# Substitutions in a nanobody against a Nevskiaceae protein tyrosine phosphatase family protein

Target sequence: MPSLISYVHISNTIATAGQPQAEHFALLARAGYKTVINLAVPTSSNFMPNEVEHCAQQGLDYIHLPVAWNNPTREDFEKFVTAMKSLSDSKSFIHCALNKRVSVFVFLYRVIELGETVEVASQEPQQIWAPNEIWSKFKHDMLAGFKP

Starting nanobody (VHH) sequence: QVQLVETGGGLVQAGGSLRLSCAASGRSLSDFAMAWFRQAPGTEREFVALININGYTEYADSVKGRFVISRDNDKNMAYLQMNSLKSEDTAIYYCGAKDPYNDSEVIGPSGIDYWGQGTQVTVSS

In silico complex, binder last:
Amino acid sequence: MPSLISYVHISNTIATAGQPQAEHFALLARAGYKTVINLAVPTSSNFMPNEVEHCAQQGLDYIHLPVAWNNPTREDFEKFVTAMKSLSDSKSFIHCALNKRVSVFVFLYRVIELGETVEVASQEPQQIWAPNEIWSKFKHDMLAGFKP
Amino acid sequence: QVQLVETGGGLVQAGGSLRLSCAASGRSLSDFAMAWFRQAPGTEREFVALININGYTEYADSVKGRFVISRDNDKNMAYLQMNSLKSEDTAIYYCGAKDPYNDSEVIGPSGIDYWGQGTQVTVSS
Repeated sequence: MPSLISYVHISNTIATAGQPQAEHFALLARAGYKTVINLAVPTSSNFMPNEVEHCAQQGLDYIHLPVAWNNPTREDFEKFVTAMKSLSDSKSFIHCALNKRVSVFVFLYRVIELGETVEVASQEPQQIWAPNEIWSKFKHDMLAGFKP
Repeated sequence: QVQLVETGGGLVQAGGSLRLSCAASGRSLSDFAMAWFRQAPGTEREFVALININGYTEYADSVKGRFVISRDNDKNMAYLQMNSLKSEDTAIYYCGAKDPYNDSEVIGPSGIDYWGQGTQVTVSS
């Protein structure tokens, strides 16, 4: 079984990781995933330019929502939320280069859109990394603008 | 750690070609995205080309179609083939390596983890 970079099972419908290798897409399809969402920019160190072809060969939908490593924005998150809401009952696999960007975006989605507590939604991302200053500020600002 | 050493610079007439080499030691280049940057006198270091771990390449608009980045992981080398050289290409050229465990973009100089010392390219008109 080839290992995915920093793989995390979030729920029955959401899993996250870093950049998959070519052989992973067949395994994702076999596991019942329907959509792959990629947050990596094309200039990431392990970006796969033919990923859409690998997804298509396995019947997987592919959504590319690039998020700059040094400049995540509210607009980036809003596009992600729109994509996730369109897929609410199907299995989504969400990745970037190392699962760092995705860990923050999925955390924010779980708190802001799904109503989970910060404590509960933090369990998985804290196993991946301690966010740097930019990503910590982004996370704080997105939460501060959210009023339940 | 990885150490990078550039070679192949020199004086060349406009319209000519040069091939720059970047030799790595300490770790295998197969783990790194590789890039070339250049710096002319009085300017900031600017992006020229990248080749990532999976072979994806990107070029600055000013060199697109004239320069080709490549790598040979077995020899632990990266290369920049520079064709149709112009006087504006005169600069110190730096090889850079981006560690895969940092998720920064390769295009900016702040995204590069390891630098070579540079090699001078001078294009005479």

The site on this phosphatase family protein comprises a loop running from V41 to P49, another carrying A68, W69 and N70, and a patch formed by L98 and the helical residue K100. The binder meets it mainly through CDR2 and CDR3. Numbering is sequential along each chain and follows no antibody scheme.

None of these binders has been made or assayed, so all structures and binding effects are computed predictions. Each candidate is built on and compared with the working design, the best so far. Substitutions always refer to the binder.

1. Y101Q + S104Y alters CDR3, where Y101 hydrogen-bonds through its backbone to target K100 and S104 rests on target W69. If both substitutions are made, the binder is predicted to bind about equally well, so neither is kept. Q101 only grazes target L98 and K100, Y104 still lies against W69, and binder D103 gains contact with L98. Small losses and gains may cancel.

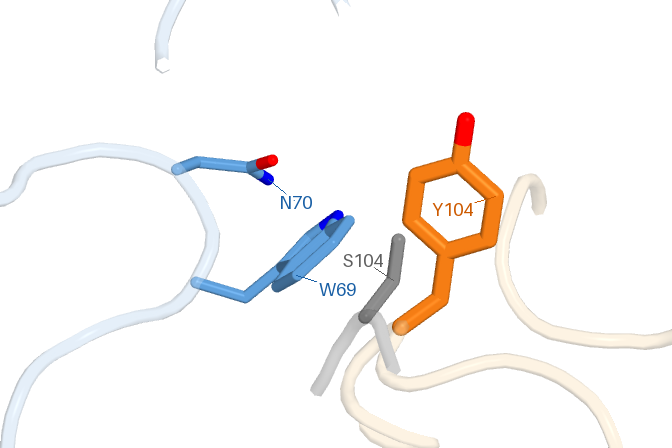
S104Y near target W69 and N70, with the old side chain in gray, the new one in orange and target residues in blue. In every panel, a dashed line is a polar contact in that particular model; the description keeps to bonds found in a majority of the models.

2. I53T changes a CDR2 residue that packs on target S45 and shares a backbone hydrogen bond with it. Carrying I53T, the modelled complex appears about as stable as the working design, which stays unchanged. Threonine preserves the backbone pairing and trades the packing for another hydrogen bond to the S45 backbone, apparently an even exchange.

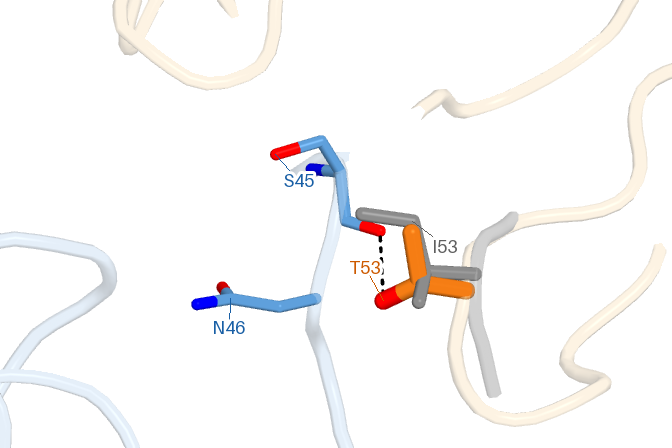
I53T beside target S45 and N46.

3. Y101R + G108D replaces the tyrosine whose backbone bonds to target K100 and a glycine with no steady target contact. Predicted affinity is higher, and this becomes the working design. R101 merely brushes target L98 and D108 makes no steady contact, but binder E105 gains a hydrogen bond to the backbone of target W69, and binder V106 now packs on target S45. The benefit may come from how CDR3 settles, and neither substitution can be credited alone.

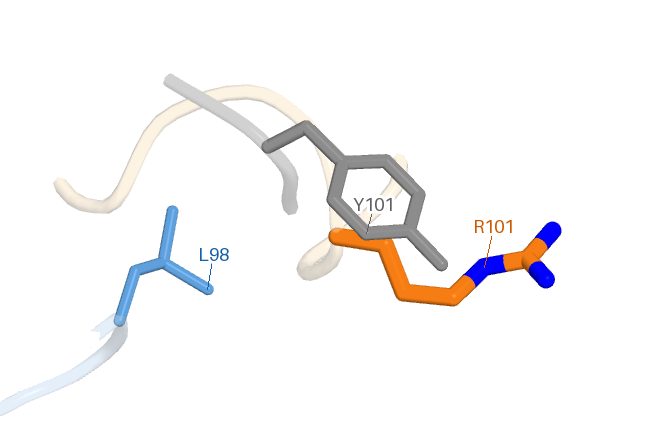
Y101R with target L98.

4. I53M + Y56F changes I53, which pairs with the backbone of target S45 and now packs on N46, and Y56, which lies against target P42, F47 and P49. This mutant should bind less avidly than the working design and is set aside. F56 keeps the ring contacts, while M53 keeps the backbone bond but loses N46. The cost could lie in that lost packing or in the missing tyrosine hydroxyl.

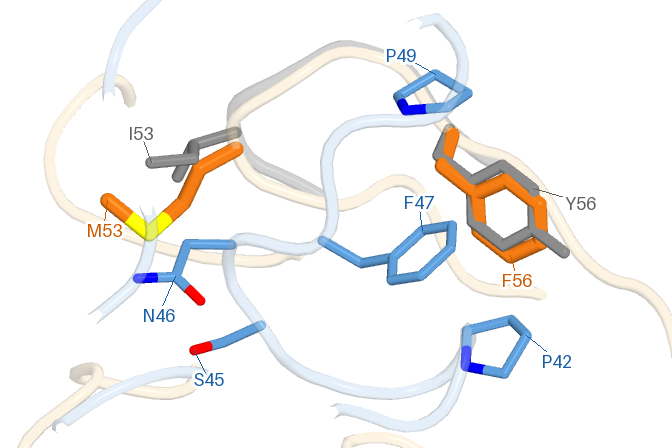
Y56F and I53M among target P42, S45, N46, F47 and P49.

5. P100V replaces a CDR3 proline that barely reaches target S45 and L98. With this substitution, the binder is expected to bind about as well as before, so proline stays. V100 packs on S45, but binder E105 loses its packing on target W69, which may offset the gain.

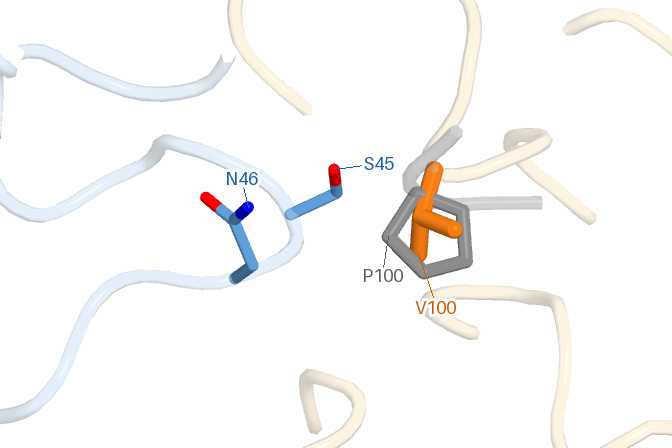
P100V near target S45 and N46.

6. D103P replaces an aspartate that now only skims target W69 and L98. Carrying D103P, the predicted complex appears more stable, and the substitution joins the working design. P103 packs on both residues. Binder E105 gives up its packing and hydrogen bond with W69 and bonds to target T43 instead. A nonpolar ring probably suits the tryptophan and leucine better than a carboxylate does, and proline may also stiffen the loop.

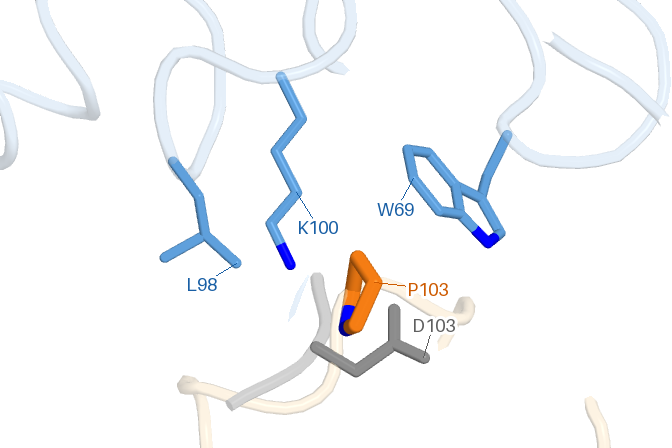
D103P with target W69, L98 and K100.

7. N52A + I53K changes adjacent CDR2 residues. N52 hydrogen-bonds to the backbones of target S44 and F47 and packs on S45, while I53 pairs with S45 and touches N46. Predicted affinity is far lower, and the pair is dropped. Neither new residue holds a steady contact, and the pose shifts: binder A33, N54 and Y56 lose their contacts with target S45, N46 and F47, respectively, while binder S104 bonds to S45 and E105 packs on target W69. Losing the asparagine amide plausibly unseats CDR2, though the lysine may contribute.

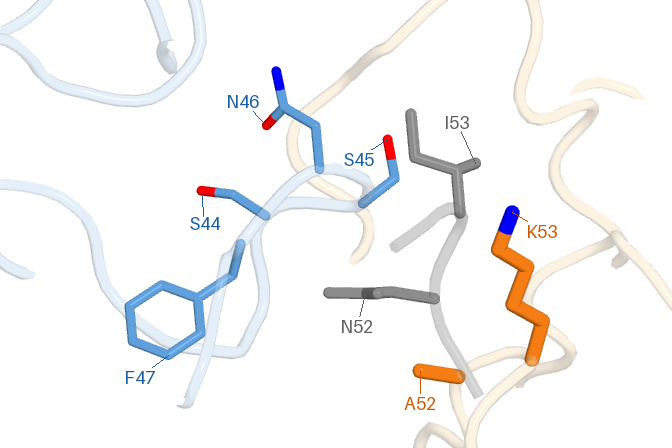
N52A and I53K along target S44, S45, N46 and F47.

8. S104G removes a side chain that by now hardly touches target W69. The S104G mutant should bind more avidly than the working design, and it takes over that role. G104 also hardly touches W69, so the contacts do not explain the gain. Glycine may allow a more comfortable backbone turn beside binder P103.

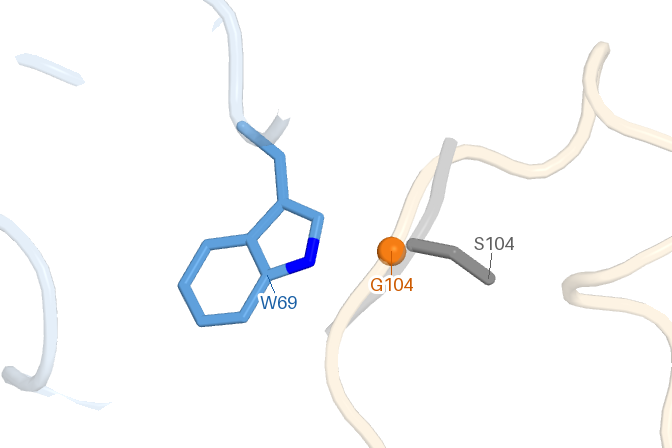
S104G next to target W69.

9. D99N removes the charge from a CDR3 residue in marginal contact with target S45. If D99N is made, predicted binding is about the same, and aspartate is retained. N99 is just as peripheral, suggesting that this charge matters little to the interface.

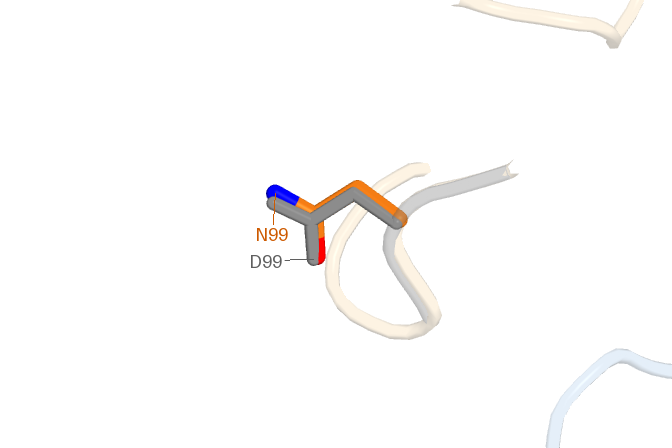
D99N, with no target residue close enough to be drawn.

10. D99H + P103S changes that same aspartate, at the edge of target S45, and the proline packed on target W69 and L98. With both, the modelled complex appears less stable, and the working design stands. H99 stays marginal. S103 keeps W69 and hydrogen-bonds to target K100 but loses L98, while binder P100 gains packing on target S45 and N46. Losing the proline's nonpolar contact and rigidity is a likely cause, although the histidine is not tested separately.

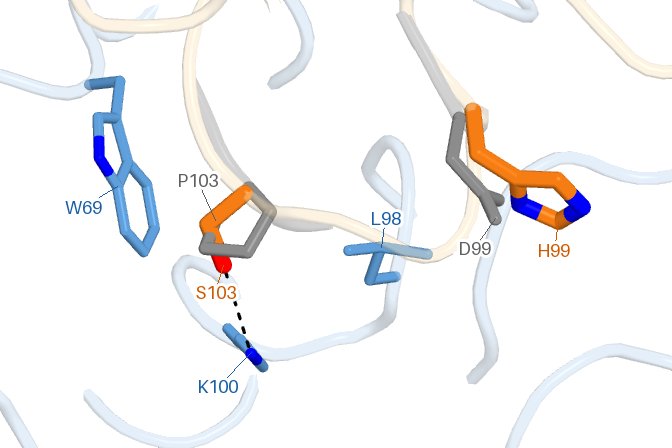
P103S and D99H, with target W69, L98 and K100.

11. N102M + V106Q replaces N102, which grazes target L98, and V106, which shares a backbone hydrogen bond with target T43 and packs on S45. Computed affinity is far lower, so neither is adopted. M102 remains peripheral, and Q106 touches S45 but loses the T43 bond. Binder E105 also loses its bond to T43, and binder P103 leaves L98. A compact valine may be needed to seat this stretch of backbone, though the methionine could share the blame.

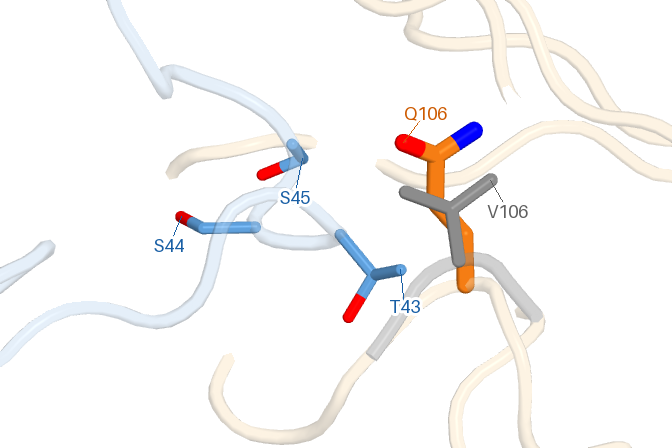
V106Q against target T43, S44 and S45.

12. P100V + I107N revisits the proline that barely reaches target S45 and L98 and changes an isoleucine packed on target T43. This mutant should bind more avidly, and it becomes the working design. V100 packs on S45 and N107 still packs on T43, while binder N52 loses its bond to the backbone of target S44. P100V alone made little difference earlier, which hints at a role for N107, perhaps as a polar neighbour better suited to threonine. The background has changed since then, however, so the credit stays with the pair.

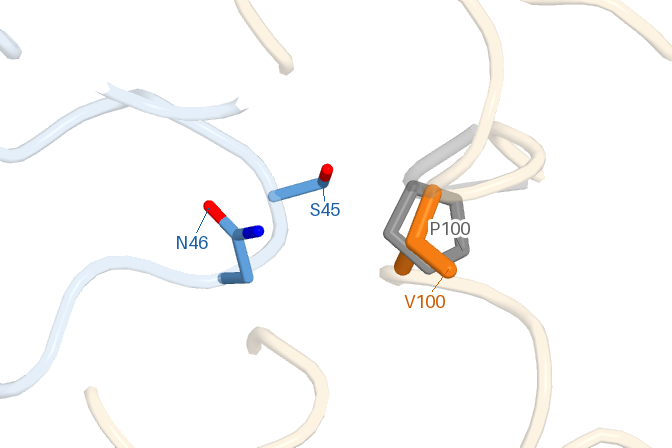
P100V beside target S45 and N46.

13. G104P puts a rigid ring in place of the glycine that skims target W69. If this substitution is made, the binder is predicted to bind far worse, so glycine stays. P104 packs on target S44, W69 and A97 and forms a backbone hydrogen bond with S45, but binder P103 loses target L98. Consecutive prolines probably force the loop into a less suitable shape, at a cost the added contacts cannot repay.

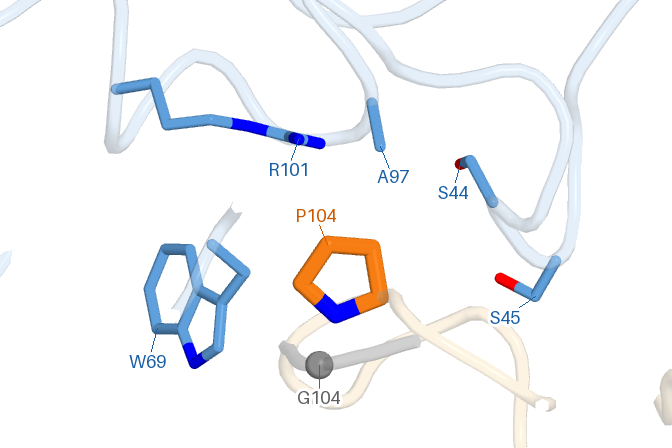
G104P among target S44, S45, W69, A97 and R101.

14. G104L gives the same glycine, lightly touching target W69, a bulky nonpolar side chain. Carrying G104L, the computed complex appears less stable, and the candidate is passed over. L104 packs on W69 and binder N52 regains its bond to target S44. However, binder E105 loses packing on W69, and binder D108 loses a hydrogen bond to target N70, both present in the working design. Tyrosine was tolerated here in candidate 1, before P103 was introduced, so the preference for glycine may depend on the surrounding loop.

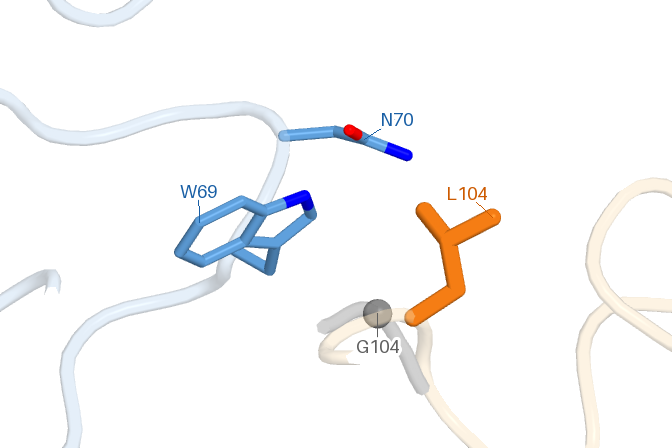
G104L near target W69 and N70.

15. R101M replaces the binder arginine that brushes target L98. Predicted affinity is similar, and arginine remains. M101 packs on L98 without evident benefit, suggesting that neither positive charge nor closer packing is decisive at this position.

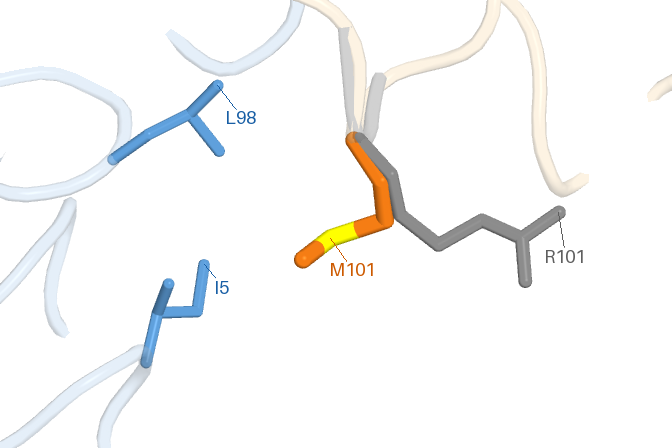
R101M with target I5 and L98.

16. I53R + V100D introduces charges at I53, which pairs with the backbone of target S45 and packs on N46, and at V100, which packs on S45. The mutant should bind far less avidly and is discarded. R53 keeps the backbone bond but loses N46, D100 hydrogen-bonds to S45 in place of packing, and binder K98 gains contact with S45. Either charge may be costly to draw out of water against this uncharged loop.

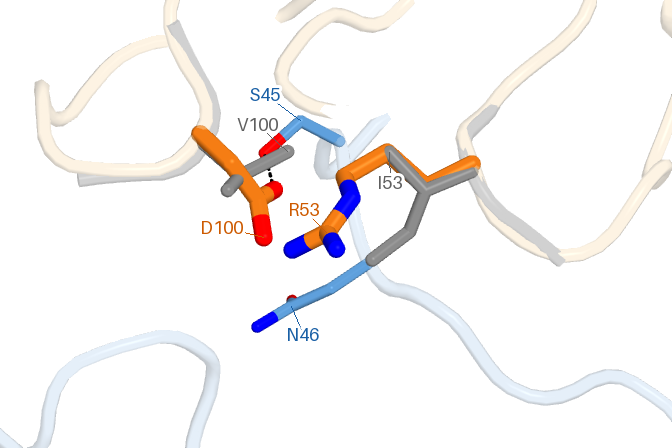
V100D and I53R around target S45 and N46.

The best design overall is candidate 12, carrying P100V + Y101R + D103P + S104G + I107N + G108D. It is predicted to bind far better than the starting nanobody, and its interface is modelled with confidence.

Final sequence: QVQLVETGGGLVQAGGSLRLSCAASGRSLSDFAMAWFRQAPGTEREFVALININGYTEYADSVKGRFVISRDNDKNMAYLQMNSLKSEDTAIYYCGAKDVRNPGEVNDPSGIDYWGQGTQVTVSS

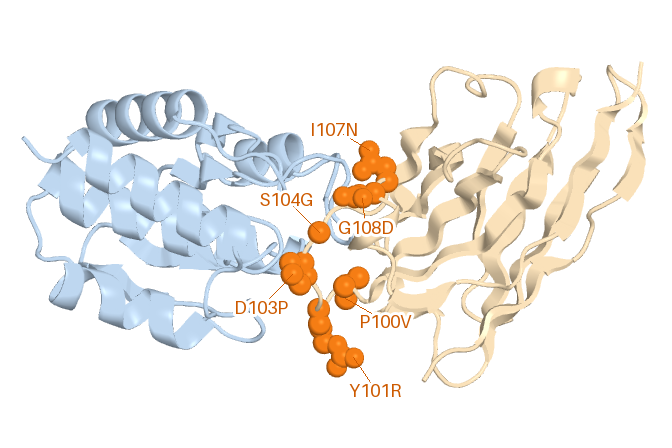
The whole final complex, with the target in pale blue, the binder in pale orange and side chains that differ from the start as orange spheres.

The predictions favor a binder that grips the target's V41–P49 loop through its backbone. Binder I53 pairs with target S45, and V106 with T43, while the asparagines at binder positions 52 and 54 bond to the backbone around target N46 and F47. Compact branched side chains appear to suit positions 53 (isoleucine or threonine) and 106 (valine). Binder A33 and V100 pack on target S45, L50 and N107 on T43, and the aromatic Y56 covers P42, F47 and P49.

Around target W69 and L98, the predictions favor a nonpolar proline at binder position 103 followed by glycine at 104. Binder E105 bridges target V41 and W69, and D108 offers a hydrogen bond to target N70. Binder positions 99 and 101 tolerate some variation.

The clearest thing to avoid is proline or leucine at position 104 once P103 is present. With less certainty, because they appear only in pairs, the predictions also disfavor removing the N52 amide, long side chains at 53 or 106, serine at 103 and a negative charge at 100. Added contacts seem to be of little use here when they disturb the ones that hold the loops in place.